Mutating a minibinder against a bacterial thioesterase domain

The target was a bacterial thioesterase domain-containing protein, possibly a single domain of it. The site lay along a helix near its N terminus and took in neighbouring loops and residues near the C terminus.

Target sequence: MTPSPTAPADLLQAHVLAMPIAQTLGLRFTRVAPGRVDLEMPMQESLCFRTGQMQATAVFALADFAAVAAAGSTLPAGWVNSTVDAHVKLLAPARGSCLRARGRVVNAGRTLTVCAADVYAVAESGDETLCATLLATAHNVDGSAARPPRS

Starting binder, 86 residues: NEKAEQIIRLARAVLEMLENSDSENAAKRAMAKLRYLLRKIREAAEEGEDSDESLKEAMELVRKIAELIAKKSGNGEALELLAKLQ

Modelled complex:
């Protein structure tokens, strides 16, 4: 008997979208599949360091969300995760109507998952330019069993 | 109906998680999801693009979520949140 394939993906989306920072960034899921998460972040002048160009911290946040959510998409229902480390390379100006991040699992482990994301700046024409790439490690935690530390 | 349908899908997933978990921590973590879903229902109602029936279904699922949170966590915060929104 197979569990419903849509419930874990919907729970992941609810988890991420409930975070205030995800709401501030305006994050939207465009794909959720095992080990793959695509996100979109609209252009917002409040996220720009100058007109029309998004600040590196916002680009990093989008990449981090996409990579770590992709890692999270491989976890059982009720499990959560958080970033242990991340390395971003900024490759081009983040200009456009939105940014798209394509997150993926590199190596899934029980406790730690290595994940990555590529970020594209989307022109009004729809043309994409790679503007960042990120490699990260996420820590997997059973959120239904977590307790205040005795340890 | 697209917004209400998304709210309904997400609410069902949260409900399923709560029904399959005996953990008080799962109930506590569901509070943020409840707040988000209620905000999205209000936004969808203000926009007026979804049917009344879809929004009523979404609200009913969210009520069930709040009731389960209260039952499993032992506090009334979730029910108080619903009462304020009437």
């Amino acid at each position: 008997m197979t569990p419903s394939p849509t419930a874990p993906a919907d729970l992941l989306q609810a988890h991420v979208l409930a975070m205030p920072i995800a709401q501030t960034l305006g994050l939207r899921f465009t794909r959720v599949a095992p080990g793959r998460v695509d996100l979109e972040m609209p252009m917002q002048e409040s996220l720009c360091f100058r007109t029309g160009q998004m600040q590196a911290t916002a680009v990093f946040a989008l990449a981090d969300f996409a990579a770590v959510a992709a890692a999270g998409s491989t976890l059982p229902a009720g499990w959560v995760n958080s970033t242990v480390d991340a390395h971003v390379k900024l490759l081009a100006p983040a200009r456009g109507s939105c940014l798209r991040a394509r997150g993926r699992v590199v190596n899934a482990g029980r406790t730690l998952t290595v994940c990555a994301a590529d970020v594209y700046a989307v022109a009004e024409s729809g043309d994409e330019t790679l503007c960042a790439t990120l490699l990260a490690t996420a820590h997997n935690v059973d959120g239904s069993a977590a307790r205040p530390p005795r340890s | 109906n697209e917004k209400a349908e998304q709210i309904i899908r997400l609410a069902r997933a949260v409900l399923e998680m709560l029904e399959n978990s005996d953990s008080e921590n799962a109930a506590k973590r569901a509070m943020a999801k409840l707040r988000y879903l209620l905000r999205k229902i209000r936004e969808a109602a203000e926009e007026g693009e979804d049917s009344d029936e879809s929004l009523k279904e979404a609200m009913e699922l969210v009520r069930k979520i709040a009731e389960l949170i209260a039952k499993k966590s032992g506090n009334g915060e979730a029910l108080e949140l619903l009462a304020k929104l009437q």

Every structure and every effect on binding described here was computed, and none was measured.

At the start, binder helix 1 lay against target A7, D10 and L11. Helix 2 reached target A14, H15, L17, A18 and Q23, and, with the loop before it, the stretch around target G143 and S144. Each candidate was made from the working design, the best so far, and compared with it. Mutations always refer to the binder.

The first candidate, A13L+A26L+R29A, was expected to reduce affinity. Binder A13 had rested against target A7, D10 and L11, A26 had touched target S144, and R29 had hydrogen bonded to the target G143 backbone. No reliable pose emerged. Crowding by the leucines or loss of the bond could have been responsible.

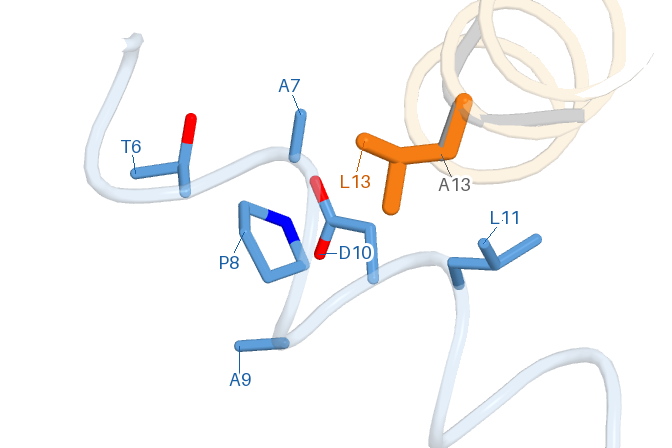
A13L overlaid on the earlier pose near target A7, D10 and L11, with the old side chain gray, the new one orange and target residues blue. The close-ups each come from a single predicted structure, whose polar contacts are dashed; the text counts only contacts that most of the models share.

R39K was also predicted to reduce affinity. The arginine, on helix 2, had hydrogen bonded to target Q23, and the variant could not be placed with confidence. Lysine kept the charge but perhaps lacked the reach in this setting.

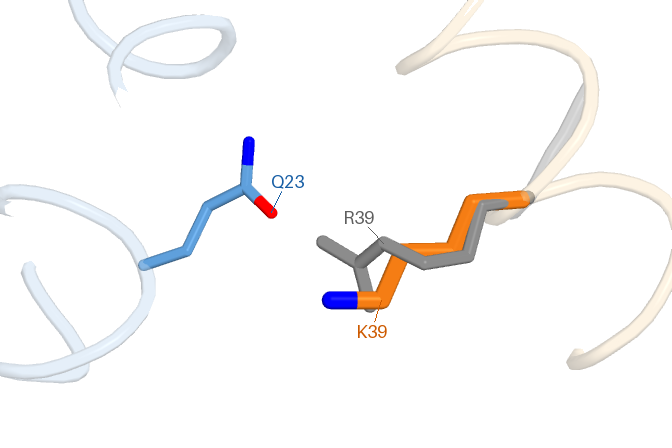
R39K overlaid on the earlier pose beside target Q23.

L82A was expected to enhance affinity greatly and became the working design. Neither side chain at this helix 4 position made steady contact with the target, but binder N25 now packed against target A146 and P148. The effect was presumably indirect, perhaps through how the binder's helices settled together.

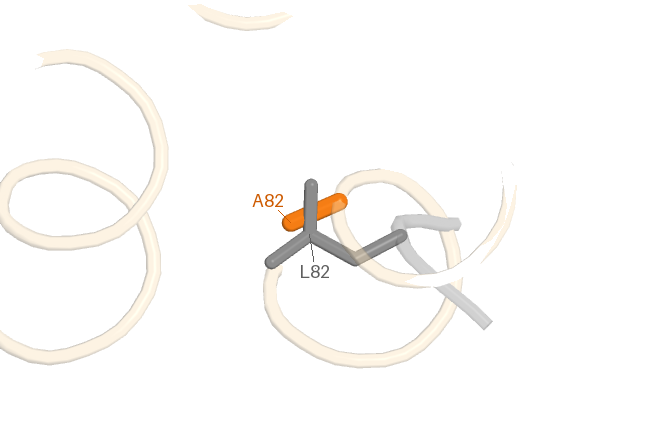
L82A, with no target residue close enough to draw.

For R29F, the prediction was a large reduction in affinity. In the working design, R29 on helix 2 lay against target V80 and P148. A rigid ring may have fitted poorly where the flexible arginine had been, though no dependable pose was available to show it.

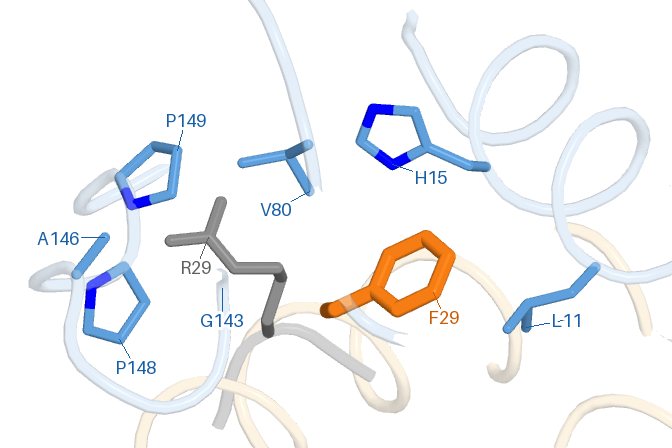
R29F overlaid on the earlier pose near target V80 and P148.

M17Y was expected to reduce affinity sharply. The methionine on helix 1 had packed against target L11, and with tyrosine the binder's placement became uncertain, leaving the cause unclear.

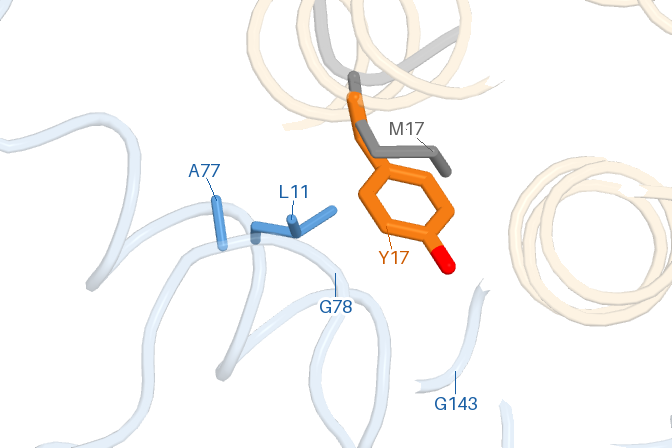
M17Y overlaid on the earlier pose near target L11 and G78.

A large expected reduction in affinity followed K33R. The lysine on helix 2 had lain across target A14 and H15, and the variant had no convincing pose. Arginine's broad charged tip may have suited this largely nonpolar patch poorly.

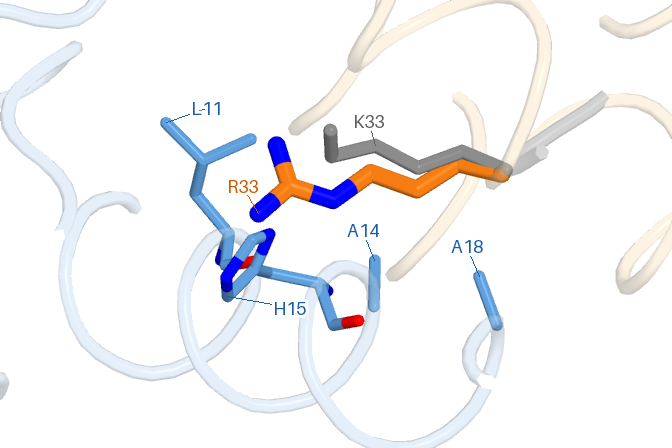
K33R overlaid on the earlier pose near target A14 and H15.

M17Y+K33F+R39K was predicted to enhance affinity, and all three mutations were carried forward. Binder Y17 kept the contact with target L11 and added G78, F33 covered target L11 as well as A14 and H15, and K39 kept the hydrogen bond to target Q23. Binder R29 gained a bond to the target G78 backbone, while N25 left target A146 and P148. M17Y and R39K had each fared badly alone, so an uncharged ring at 33 plausibly helped, but K33F was never tested separately.

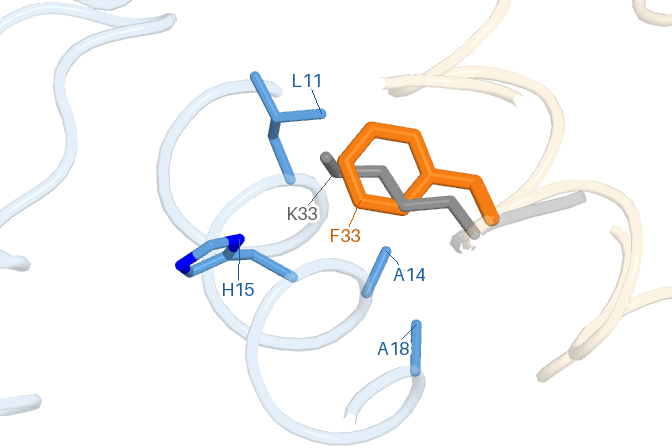
K33F among target L11, A14, H15 and A18.

A13D was expected to reduce affinity severely. The alanine had sat close to target A7, D10 and L11, and no trustworthy pose remained. Aspartate probably brought a repelling charge up to target D10, in a space with little room.

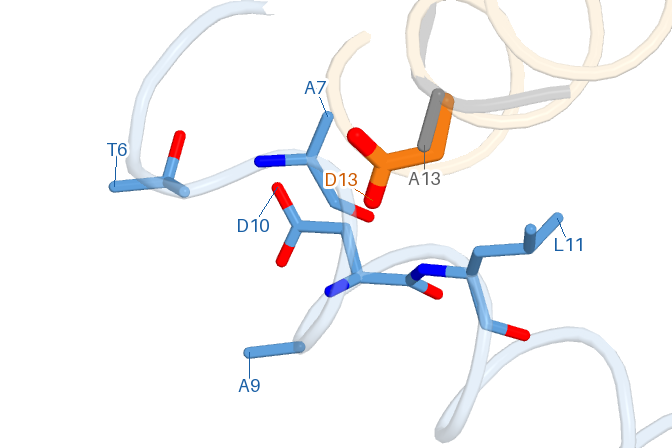
A13D overlaid on the earlier pose near target A7, D10 and L11.

R29F, tried again in the changed background, was expected to enhance affinity and joined the working design. The arginine had bonded to the target G78 backbone and touched P149, whereas phenylalanine packed on target A14 and H15. Binder Q6 and L10 picked up target Q13, while F33 gave up target L11 and H15 and Y36 gave up target A18. The reversal from the earlier R29F suggested that the ring's value depended on its neighbours, possibly F33 one turn away.

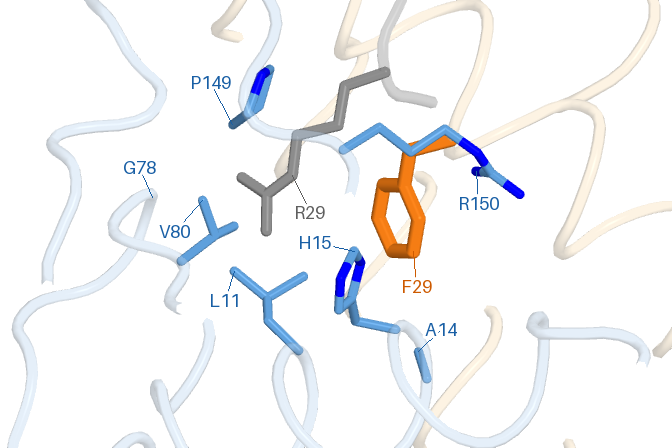
R29F near target A14, H15, G78 and P149.

L10D+F29L+F33V brought a large predicted reduction in affinity and an unresolved pose. Binder L10 had touched target D10, Q13 and A14, F29 had covered target A14 and H15, and F33 had met target A14. Shrinking both rings and putting an acid beside target D10 were both plausible causes.

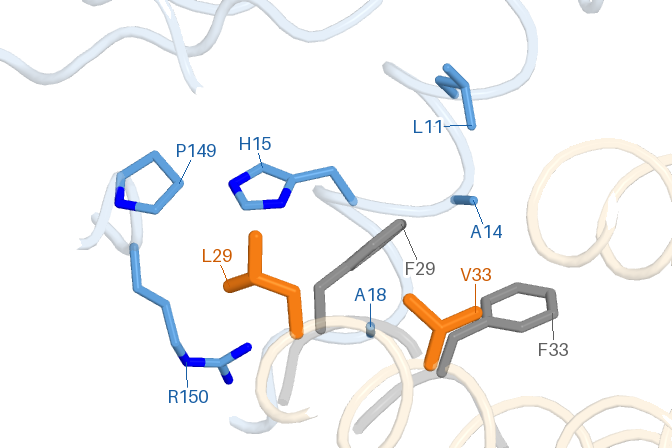
F29L and F33V overlaid on the earlier pose near target L11, A14, H15 and A18.

With Y17T, affinity was expected to fall steeply. Tyrosine had spanned target L11 and G78, and the variant could not be positioned reliably. Threonine was probably too short to reach L11 as methionine and tyrosine had.

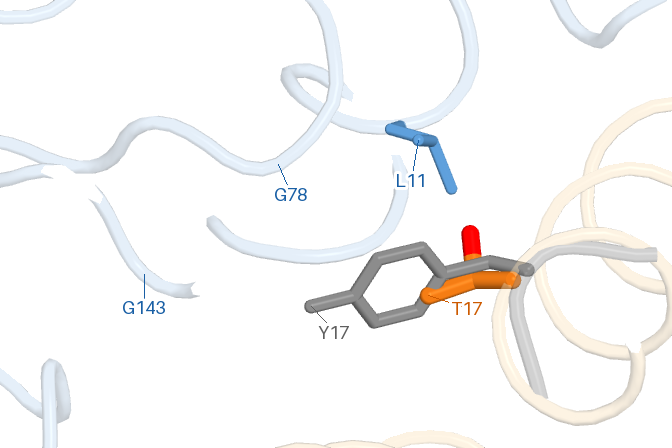
Y17T overlaid on the earlier pose near target L11 and G78.

F33L was predicted to reduce affinity greatly. Leucine still touched target A14, and binder A13 and Y36 gained target A7 and A18 respectively. However, binder F29 lost target A14, and Q6 and L10 lost target Q13. The ring at 33 may therefore have helped hold its neighbours in place.

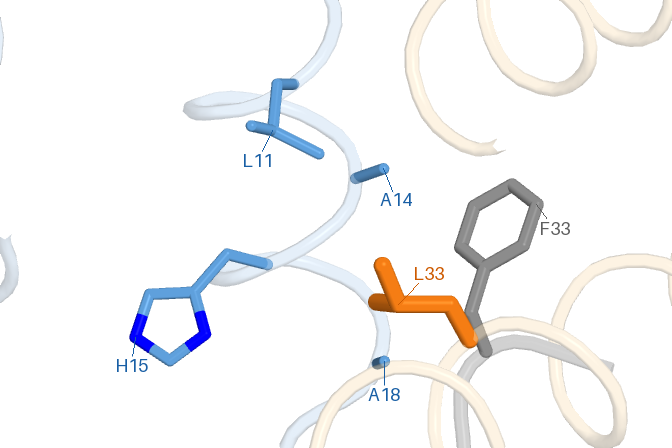
F33L near target A14, H15 and A18.

S21F+N25F+R63F was expected to enhance affinity and became the working design. In the loop, S21 had lacked a steady contact, whereas F21 packed on target S144. On helix 2, N25 had only grazed target R147 and P149, whereas F25 lay against target H15 and V80. Position 63, on helix 3, had no steady contact before or after. Binder S23 gained a hydrogen bond to the target G143 backbone and Y36 regained target A18, although the contacts with target Q13 and that of Y17 with target G78 went. Added nonpolar coverage was a likely reason, but no mutation was isolated.

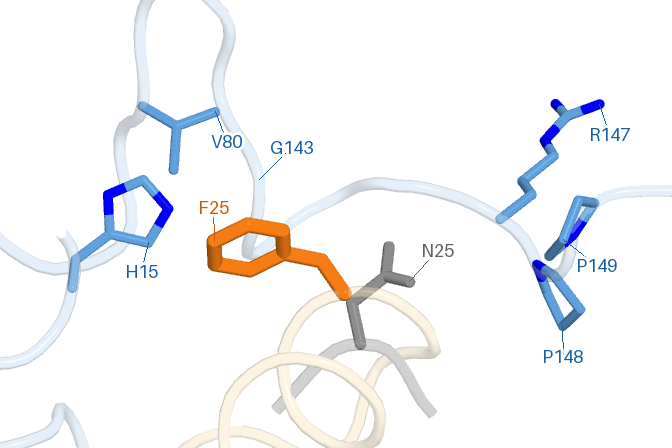
N25F near target H15, V80, R147 and P149.

S23K+E24Q+F29Y was expected to reduce affinity substantially. Binder K23 lost serine's bond to target G143, and position 24 still only brushed target P148. Y29 retained target H15 but not L11 or A14, which F29 had by then been covering. New hydrogen bonds from binder E16 to target T6 evidently did not compensate.

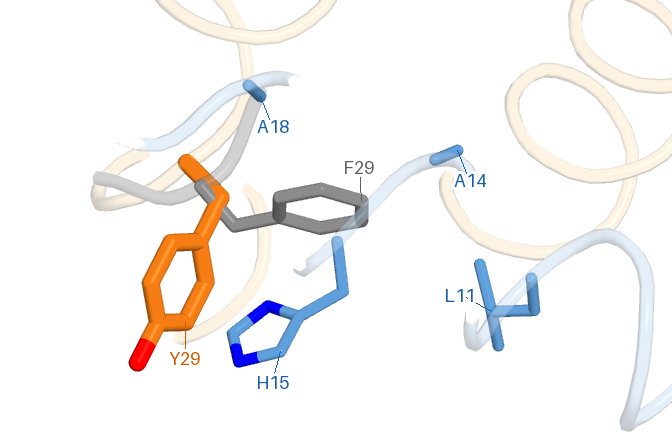
F29Y near target L11, A14, H15 and A18.

A large reduction in affinity was predicted for Q6M+F33E+Y36A, which had no credible pose. Binder Q6 had scarcely reached target Q13, but F33 had covered target A14 and A18, and Y36 had covered target L17, A18 and Q23. Trading these rings for a charge and a methyl group probably stripped away important packing.

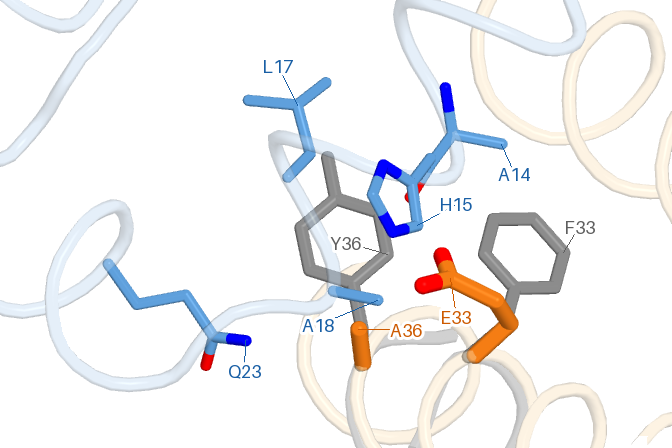
F33E and Y36A overlaid on the earlier pose near target A14, L17, A18 and Q23.

F21Y was expected to reduce affinity greatly. Tyrosine kept target S144, added G78 and hydrogen bonded to the target A77 backbone, while binder Y17 regained target G78. These contacts did not explain the loss; the cost of taking a hydroxyl out of water was one possibility.

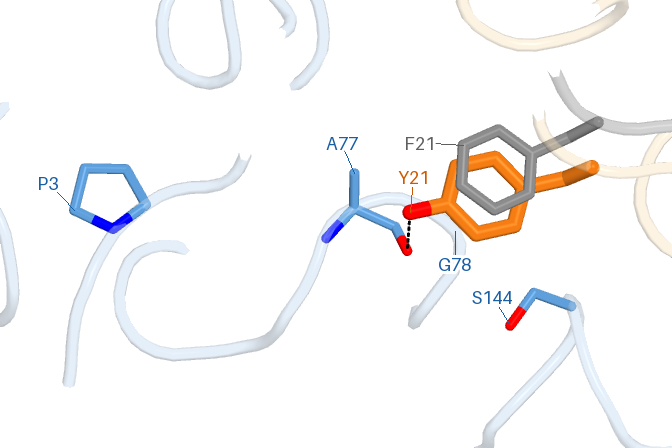
F21Y near target A77, G78 and S144.

For L10Q+E24A+F33M, the expected reduction in affinity was again large. Binder Q10 kept leucine's contacts with target D10 and A14, A24 lost a faint touch on target P148, and M33 met target L11, A14 and H15 instead of A14 and A18. The pose shifted, bringing binder A13 onto target L11 and Y17 onto target G78, but S23 lost its bond to target G143 and F29 left target L11 and A14. As with F33L, removing the ring may have unsettled F29, though the other mutations could have contributed.

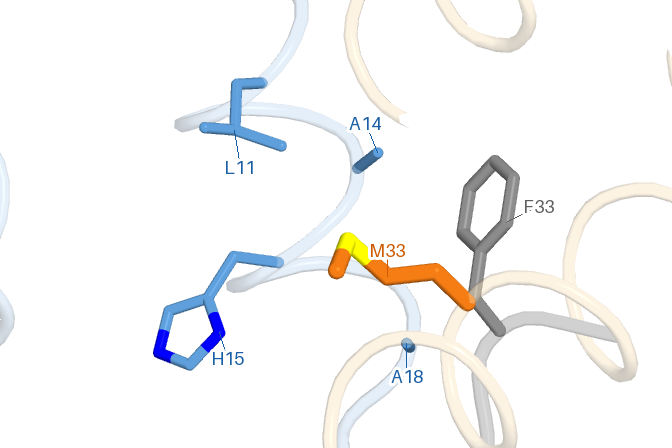
F33M near target L11, A14, H15 and A18.

N20E+F21Y+F25D was predicted to reduce affinity heavily. Binder position 20 remained without steady contact and Y21 stayed on target S144, but D25 lost phenylalanine's hold on target H15 and V80. The binder moved, with S23 losing target G143 and Y36 losing target A18. Aspartate likely suited that patch badly, although F21Y had been unfavorable even alone.

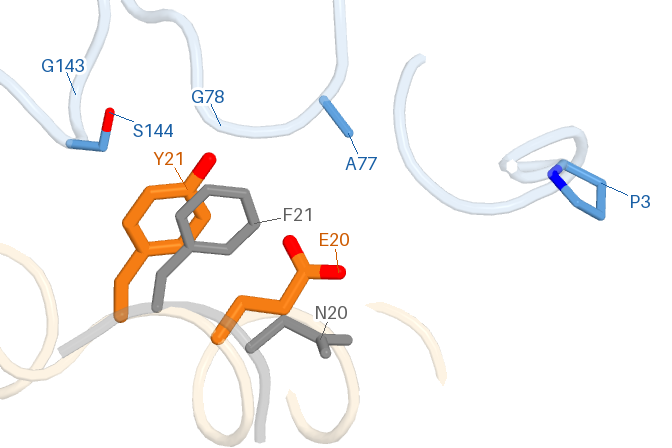
F21Y and N20E near target A77, G78, G143 and S144.

The best design overall carried M17Y+S21F+N25F+R29F+K33F+R39K+R63F+L82A. It had a confidently modelled interface and was expected to bind far more strongly than the start.

Final sequence: NEKAEQIIRLARAVLEYLENFDSEFAAKFAMAFLRYLLKKIREAAEEGEDSDESLKEAMELVFKIAELIAKKSGNGEALELAAKLQ

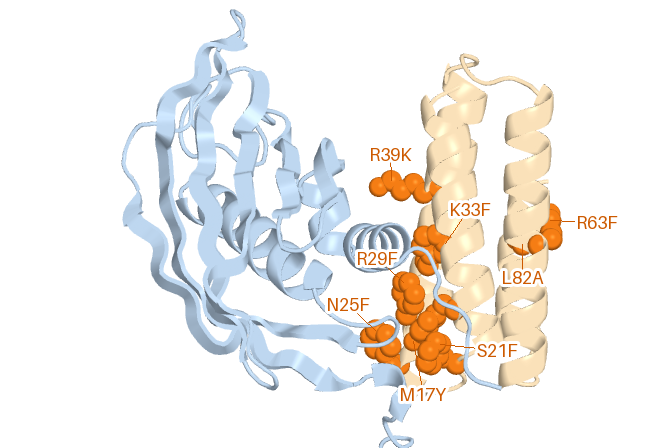
The final complex, with the target pale blue, the binder pale orange and side chains that differ from the start as orange spheres.

Against this target, the predictions favored a row of aromatic side chains on binder helix 2: F25 on target H15 and V80, F29 on target L11, A14 and H15, F33 on target A14 and A18, and Y36 on target L17, A18 and Q23. On helix 1 they favored a small residue at 13 and leucine at 10, both against target D10, and a long side chain such as Y17 on target L11. Binder R9, never varied, formed a salt bridge with target D10. In the loop, they favored phenylalanine over tyrosine at 21, against target S144, and retained S23 bonded to the target G143 backbone.

The predictions disfavored acids facing target D10 or the nonpolar patch, smaller replacements for the rings, and added hydroxyls at 21 or 29, although several of these were seen only in combination. Context mattered too: M17Y, R39K and R29F were each unfavorable in one setting and part of a gain in another, and L82A was favored without any steady contact of its own.